# Mutating a nanobody against a Bacillota nucleotidyltransferase

Target nucleotidyltransferase: MNFGLPEHILQAILKELKKRENITRAVIFGSRAANNYQYNSDIDLAVYCEGKLPSGLWVDLDEAAGIYKVDLVDMDSHLDEKLRRRIEEQGVEIYRRR

Starting nanobody, numbered sequentially along the chain: QVQLVESGGGLVQPGGSLRLSCAASGFTFIILAMAWFRQAPGKEREGVSWLDTIDDETTYVDSVKDRFTISRHNANNTVYLQMNMLKPEDTAIYYCAADTGYPTDRGSDNFDYWGQGTQVTVSS

The predicted pose of the binder on its target:
């Protein structure tokens, strides 16, 4: 499964996630998770953290994604309830720390 | 349905070669590691080779180093085990396994998805 992304882009995103030991889970949601994307659709990425969102994560993900835009959601922040429910029900997990 | 299917086993003479394939299908989440395990009659299942799909790093148990090579084909979601210089001690059922959590670990307890196995027999 690659969400319509080149494998090297998905690998680059995963490499950034694993560098941050406090990220426990990451989920792709939105059009790419629903298989309803355009070639230039954003990568909607939700992350779960122990503690605060790691500094610099947004910039590093933006660089890792190359031409693709990353919309980053911090699941441990104050979040609209409808969005939280959508992510939790329809998102596809791409990363889980044991 | 999530499925791992092994193929390529068979009977080969000592010193021969075989290439095992493992095709993964039906996964709705990312596979972070693929591995080969084997089980000889009357023995416990043991790890043989591991592939981390994030970094493409490979690891081998000492008894197969320089003889076996794990690899994958990015487009086909398929992992391979090239087995060269086969010995009678390599006779076993070989299983493909997949792990979806990080960090990846060599222990069988971390692999939640398993194939049915393919028999490799090395005998003259």
């Amino acid at each position: 499964m690659n969400f319509g992304l080149p494998e090297h882009i998905l690998q680059a995103i995963l490499k950034e996630l694993k560098k941050r030991e406090n990220i426990t889970r990451a989920v792709i949601f939105g059009s790419r998770a629903a298989n309803n994307y355009q070639y230039n659709s954003d990568i909607d990425l939700a992350v779960y953290c122990e503690g605060k969102l790691p500094s610099g994560l947004w910039v590093d993900l933006d660089e890792a994604a190359g031409i693709y835009k990353v919309d980053l959601v911090d699941m441990d922040s104050h979040l609209d309830e409808k969005l939280r429910r959508r992510i939790e029900e329809q998102g596809v997990e791409i990363y889980r720390r044991r | 349905q999530v499925q791992l299917v092994e193929s390529g086993g068979g009977l080969v003479q000592p010193g021969g070669s075989l290439r095992l394939s493992c095709a993964a299908s039906g996964f709705t989440f990312i596979i972070l590691a693929m591995a080969w395990f084997r089980q000889a009659p009357g023995k416990e299942r043991e790890g043989v080779s591991w592939l981390d799909t994030i970094d493409d790093e490979t690891t081998y148990v000492d008894s197969v180093k320089d003889r076996f090579t794990i690899s994958r084909h990015n487009a086909n979601n398929t992992v391979y085990l090239q087995m060269n210089m086969l010995k009678p001690e390599d006779t076993a059922i070989y299983y493909c396994a997949a792990d979806t959590g990080y960090p990846t670990d060599r222990g069988s307890d971390n692999f939640d998805y398993w194939g049915q196995g393919t028999q490799v027999t090395v005998s003259s």

All structures and binding effects here are computed predictions, not laboratory measurements.

## Y102F

Is the binder weaker or stronger with Y102F? It is predicted to be far weaker than the starting design, which serves as the reference. In the binder's CDR3, Y102 lies against target K18, Y95 and R97 and pairs its backbone with target R96 and R98. With phenylalanine, no reliable binding pose emerges. Only the hydroxyl is removed, which suggests that it matters among these polar neighbors.

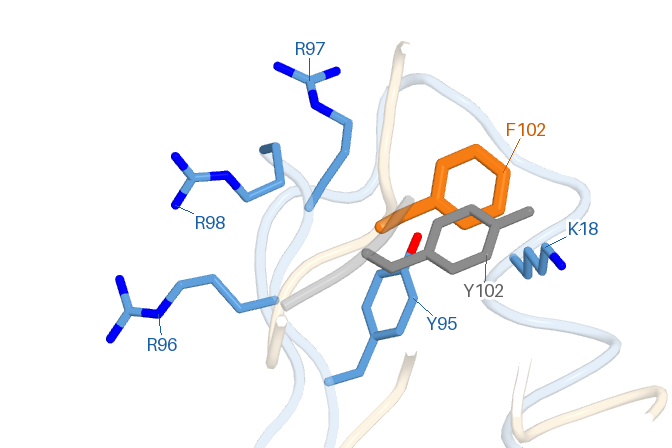
Y102F beside target K18 and Y95 through R98, with the old side chain gray, the new one orange and target residues blue. Only one of the repeated predictions is pictured each time, with dashes for its possible hydrogen bonds; the text goes by what most predictions agree on, which may be fewer bonds.

## D56Y

Is D56Y bad news for binding? Yes, predicted binding suffers. D56 in CDR2 only grazes target Q11, yet a bulky aromatic there leaves the binder's placement uncertain. So light a contact does not explain the loss.

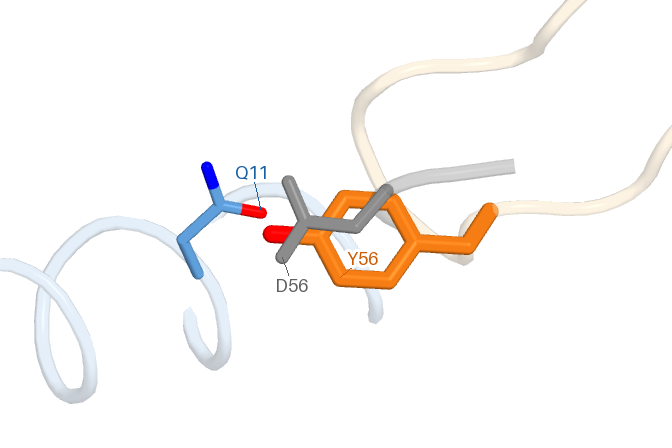
D56Y beside target Q11.

## D99Y

Does D99Y leave binding unchanged? No, computed binding drops sharply. D99 in CDR3 forms a salt bridge with target R98, whereas the candidate has no dependable pose. Tyrosine removes the charge, and its ring may be too large for this spot.

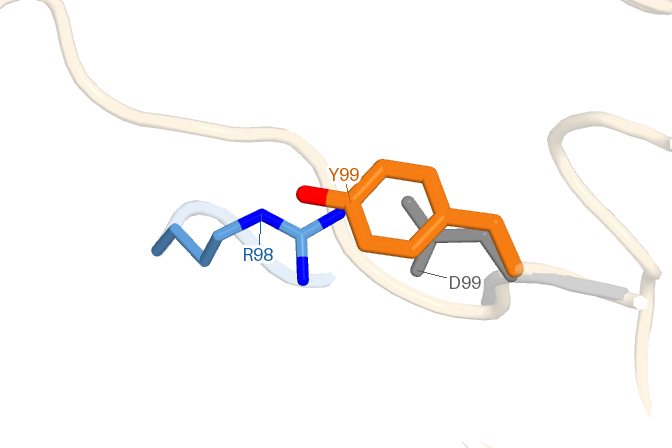
D99Y overlaid on the reference pose, near target R98.

## P103E

Weaker or stronger with P103E? Weaker, the prediction says. Glutamate rests against target R98 but lacks the backbone hydrogen bond that P103 makes to it. Binder G101 also loses its bond to that arginine, and binder I30 leaves target F3. New salt bridges, from binder D52 to target K18 and binder D112 to target R98, do not compensate. Proline's rigidity may help shape CDR3.

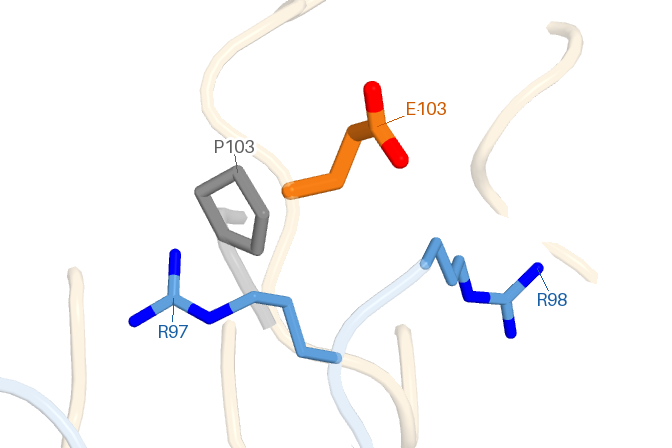
P103E with target R97 and R98.

## F29N/D105S/N110G

Does F29N/D105S/N110G hurt binding? Yes, predicted binding suffers badly. In the reference, binder F29 brushes target M1 and E93, binder D105 has no lasting contact, and binder N110 leans on target R98. The candidate cannot be placed reliably, and no single mutation can be blamed.

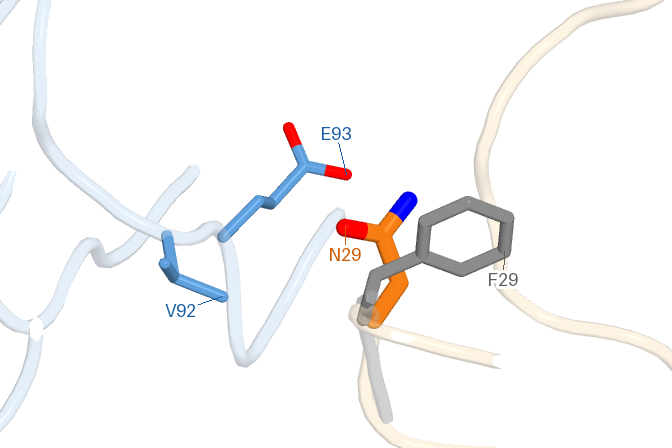
F29N overlaid on the reference pose, near target V92 and E93.

## D56R

Is binding unchanged by D56R? No, it falls steeply in the prediction. The light touch on target Q11 gives way to an uncertain pose. Reversing the charge may be unfavorable near the target helix bearing K15 and K18, though the contacts do not establish this.

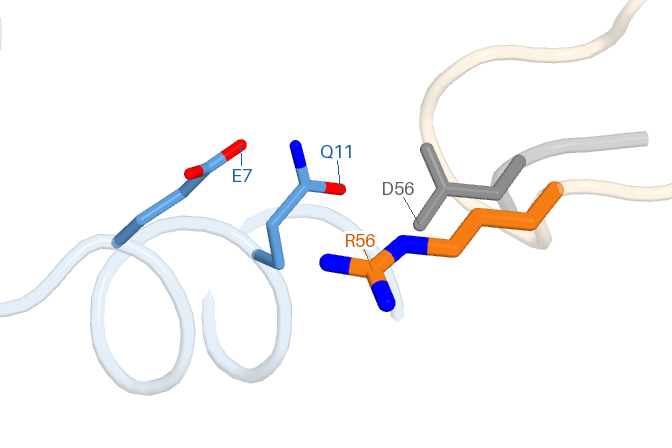
D56R with target E7 and Q11.

## F29V/D99Q/Y102H

Does F29V/D99Q/Y102H make the binder weaker or stronger? Much weaker, as modelled, with no settled pose. Glutamine cannot keep D99's salt bridge to target R98, histidine shrinks the ring lying against target K18 and Y95, and valine replaces a marginal CDR1 contact. Their effects cannot be separated.

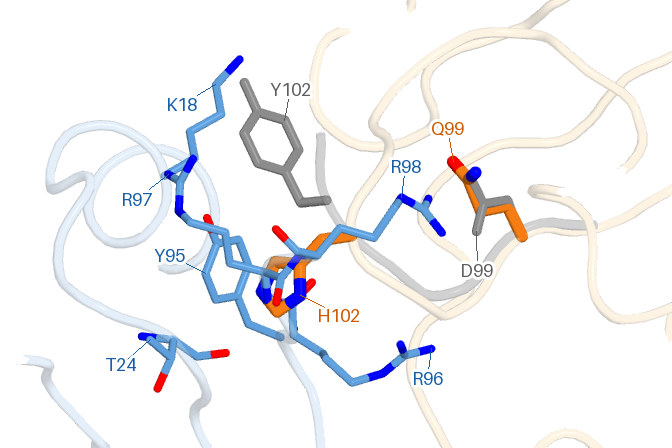
Y102H and D99Q overlaid on the reference pose, with target K18, T24 and Y95 through R98.

## L32G/D56A/Y102F

Is L32G/D56A/Y102F bad news? Yes, expected binding is far poorer, and the pose is uncertain. Binder L32 only skims target L14 and I94, as binder D56 does target Q11. Y102F is very damaging alone, so it could account for the result.

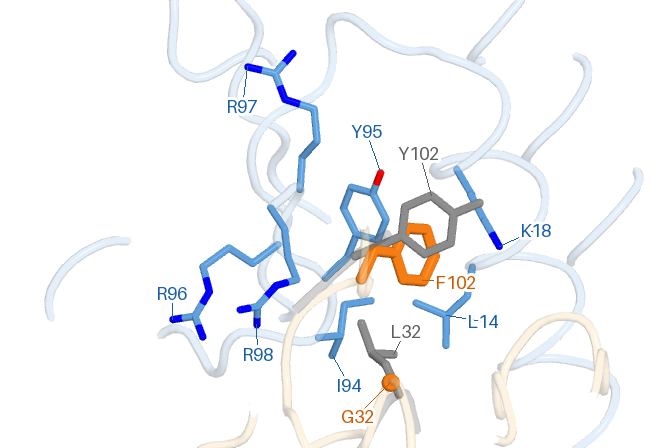
Y102F and L32G with target L14, K18 and I94 through R98.

## T28M/D56V/Y102D

Does T28M/D56V/Y102D leave binding as it is? No, predicted binding plunges, and no convincing complex forms. Binder T28 makes only glancing contact with target M1 and V92, and binder D56 is similarly peripheral. Losing the Y102 ring is a plausible cause, although it is not isolated here.

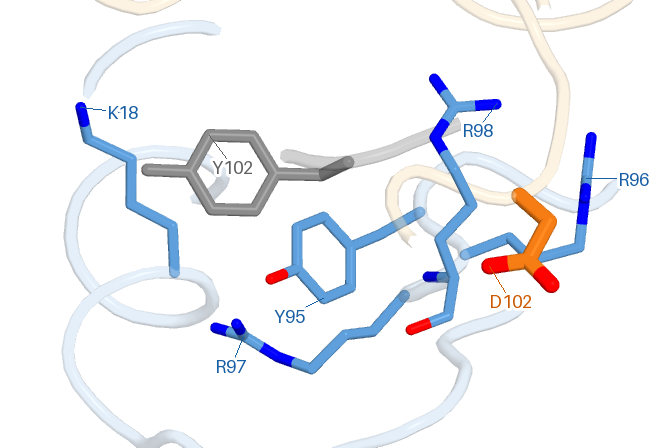
Y102D overlaid on the reference pose, with target K18 and Y95 through R98.

## N110D

Weaker or stronger with N110D? Neither: predicted binding is about the same, and the starting design remains the reference. Aspartate still lies against target R98 and adds a salt bridge and a backbone hydrogen bond to it. Binder L32 and D52 gain contacts with target Y95 and K18, respectively, while binder G101 loses its bond to target R98. The cost of stripping water from a new charge may offset the gains.

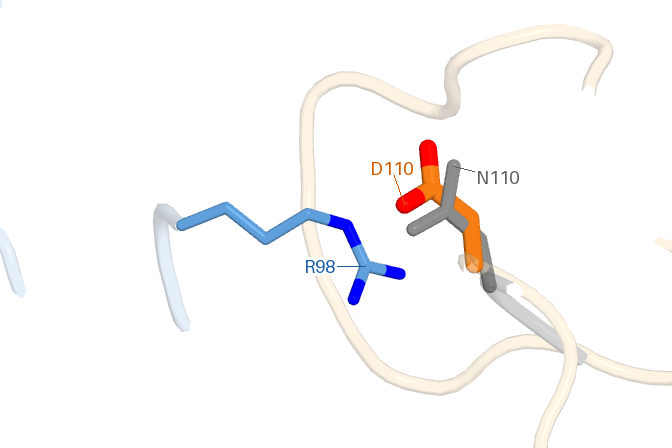
N110D beside target R98.

## D56K/Y102D/T104S

Does D56K/Y102D/T104S spell trouble for binding? Yes, computed binding is far worse, with no trustworthy pose. Binder T104 has no steady partner to lose. The other mutations reverse the charge near target Q11 and remove the ring against target Y95, both at positions already seen to be sensitive.

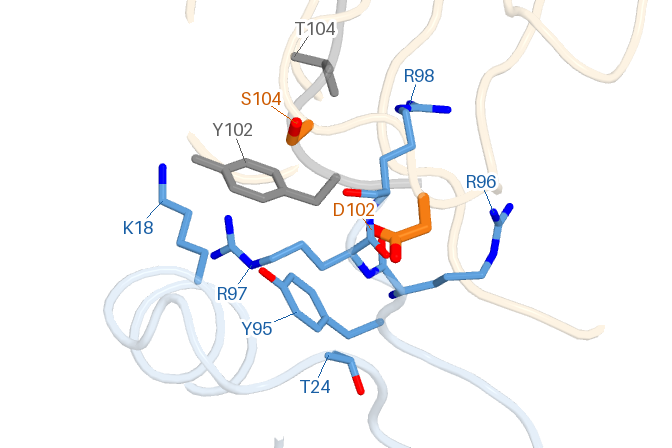
Y102D and T104S overlaid on the reference pose, with target K18, T24 and Y95 through R98.

## G101A

Does G101A leave binding unchanged? No, predicted binding goes up, and this candidate becomes the reference. Alanine keeps glycine's backbone hydrogen bond to target R98 and also nestles against that residue. The added methyl probably fills a little space and may steady CDR3.

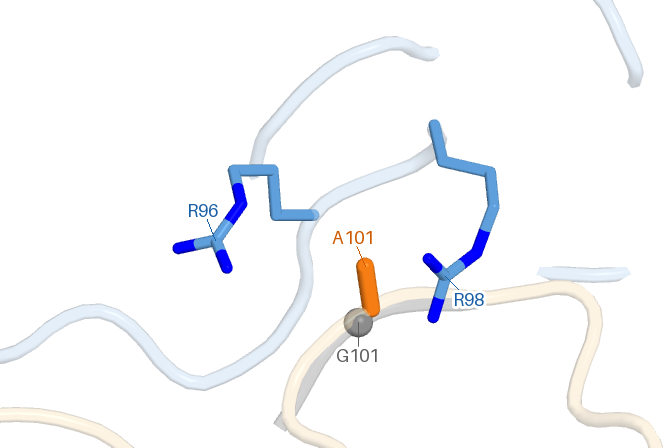
G101A with target R96 and R98.

## I54F/D55E/A101L

Is the binder weaker or stronger with I54F/D55E/A101L? Far weaker by prediction, with its placement unresolved. In the reference, binder I54 fits against target L14, K15 and K18, binder D55 forms a salt bridge with target K18, and binder A101 meets target R98. Every replacement is larger, so crowding is plausible, though its location is unknown.

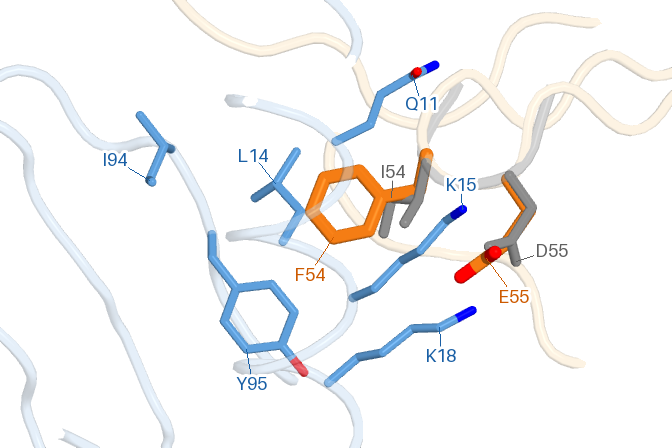
I54F and D55E overlaid on the reference pose, with target Q11, L14, K15, K18, I94 and Y95.

## D99S

Is D99S bad news for binding? No, good news: predicted binding rises, and D99S joins G101A in the reference. The salt bridge to target R98 becomes a hydrogen bond. Binder L32 and I54 now press on target Y95, and binder D52 pairs with target K18. Hydrogen bonds are lost from binder D56 to target Q11 and from binder A101 and P103 to target R98. Taken with D99Y, this suggests that a small polar side chain matters more here than charge.

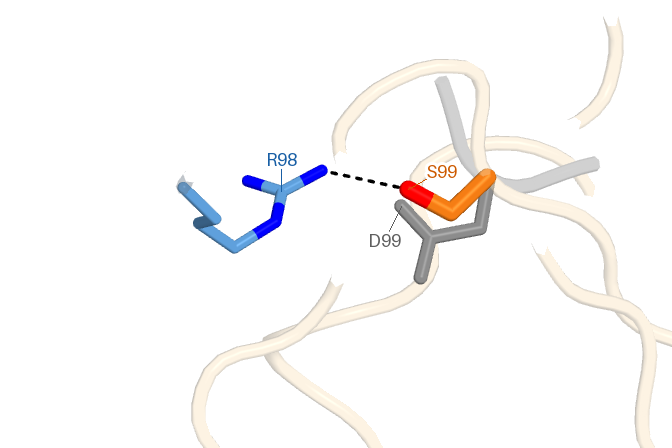
D99S beside target R98.

## I30V/T100N/N110G

Does binding stay the same with I30V/T100N/N110G? No, computed binding improves, and all three mutations enter the reference. Binder I30 contacts target L10, L14 and I94, whereas the shorter valine sits against target F3 and I94 and pairs its backbone with target E93. Asparagine at binder position 100 turns a faint contact with that glutamate into a hydrogen bond. Binder G110 gives up packing against target R98 but keeps a backbone bond to it.

Binder D56 and P103 regain their hydrogen bonds, while the bonds from binder D52 and Y102 to target K18 disappear, as does binder A101's contact with target R96. A better grip on the target strand at E93 may explain the gain, but no mutation earns the credit alone.

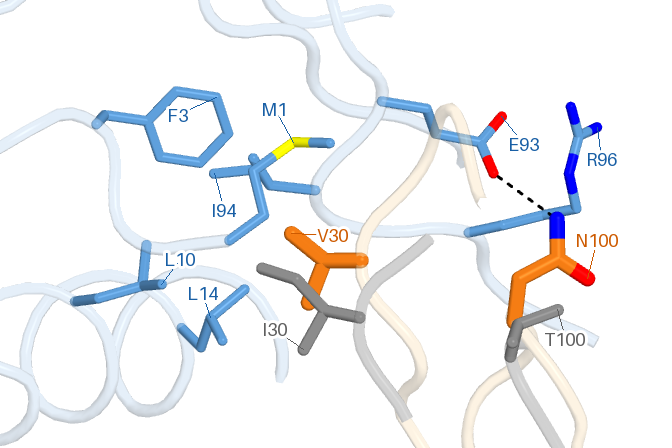
I30V and T100N with target F3, L10, L14, E93 and I94.

## L32M/N100L/G110E

Weaker or stronger with L32M/N100L/G110E? Much weaker, according to the prediction. Methionine preserves the contact with target Y95, and glutamate adds a salt bridge to target R98. However, leucine's side chain cannot hydrogen-bond to target E93. Binder V30 also loses its hold on target F3 and E93, and framework R72 its salt bridge to target E7. These losses appear to outweigh the gains, which include restored contacts with target K18 and R96.

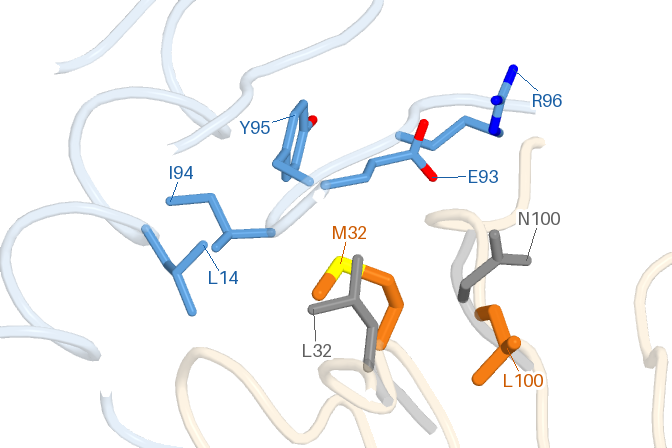
L32M and N100L with target L14 and E93 through R96.

## I54V/S99D/Y102D

Does I54V/S99D/Y102D harm binding? Yes, predicted binding suffers greatly. Valine still meets target L14 and K15 but no longer reaches K18, and S99D undoes a favorable mutation despite restoring the salt bridge to target R98. Binder D102 forms a salt bridge with target K18 but loses the contact with target Y95 and the backbone pairing with target R98. The bonds from binder D55 to target K18 and binder P103 to target R98 also go. New charge pairs seem a poor substitute for close packing here.

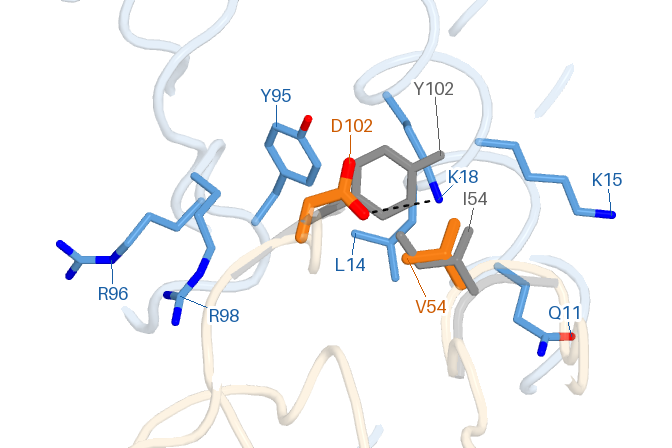
Y102D and I54V with target L14, K15, K18, Y95, R96 and R98.

## I30V/D99S/T100N/G101A/N110G

The best design overall carries these mutations and is predicted to bind far better than the start, with a confidently modelled interface.

Its sequence: QVQLVESGGGLVQPGGSLRLSCAASGFTFVILAMAWFRQAPGKEREGVSWLDTIDDETTYVDSVKDRFTISRHNANNTVYLQMNMLKPEDTAIYYCAASNAYPTDRGSDGFDYWGQGTQVTVSS

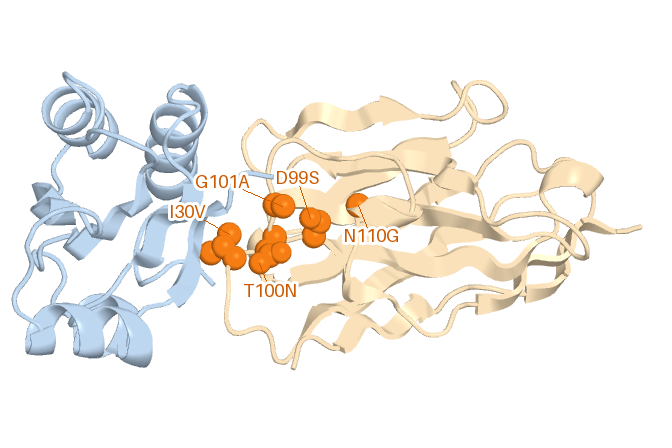
The final complex, with the target pale blue, the binder pale orange and side chains that differ from the start as orange spheres.

The predictions favor a binder whose CDR3 follows the target's C-terminal segment. Binder Y102 is central, contacting target K18 and Y95 and pairing its backbone with target R96 and R98. Around target R98, compact binder residues do well: serine at 99, alanine at 101 and proline at 103. Binder V30 and N100, favored together with G110, offer a small hydrophobic side chain to target F3 and I94 and hydrogen bonds to target E93.

Along the target helix, the favored binder keeps aliphatic I54, acidic D55 and D56, the T53 backbone bond to target Q11, and basic R72 opposite target E7. The predictions argue against replacing binder Y102 or P103, putting bulk at 99 or 56, reversing the charge at 56, and trading packing or backbone hydrogen bonds for extra salt bridges.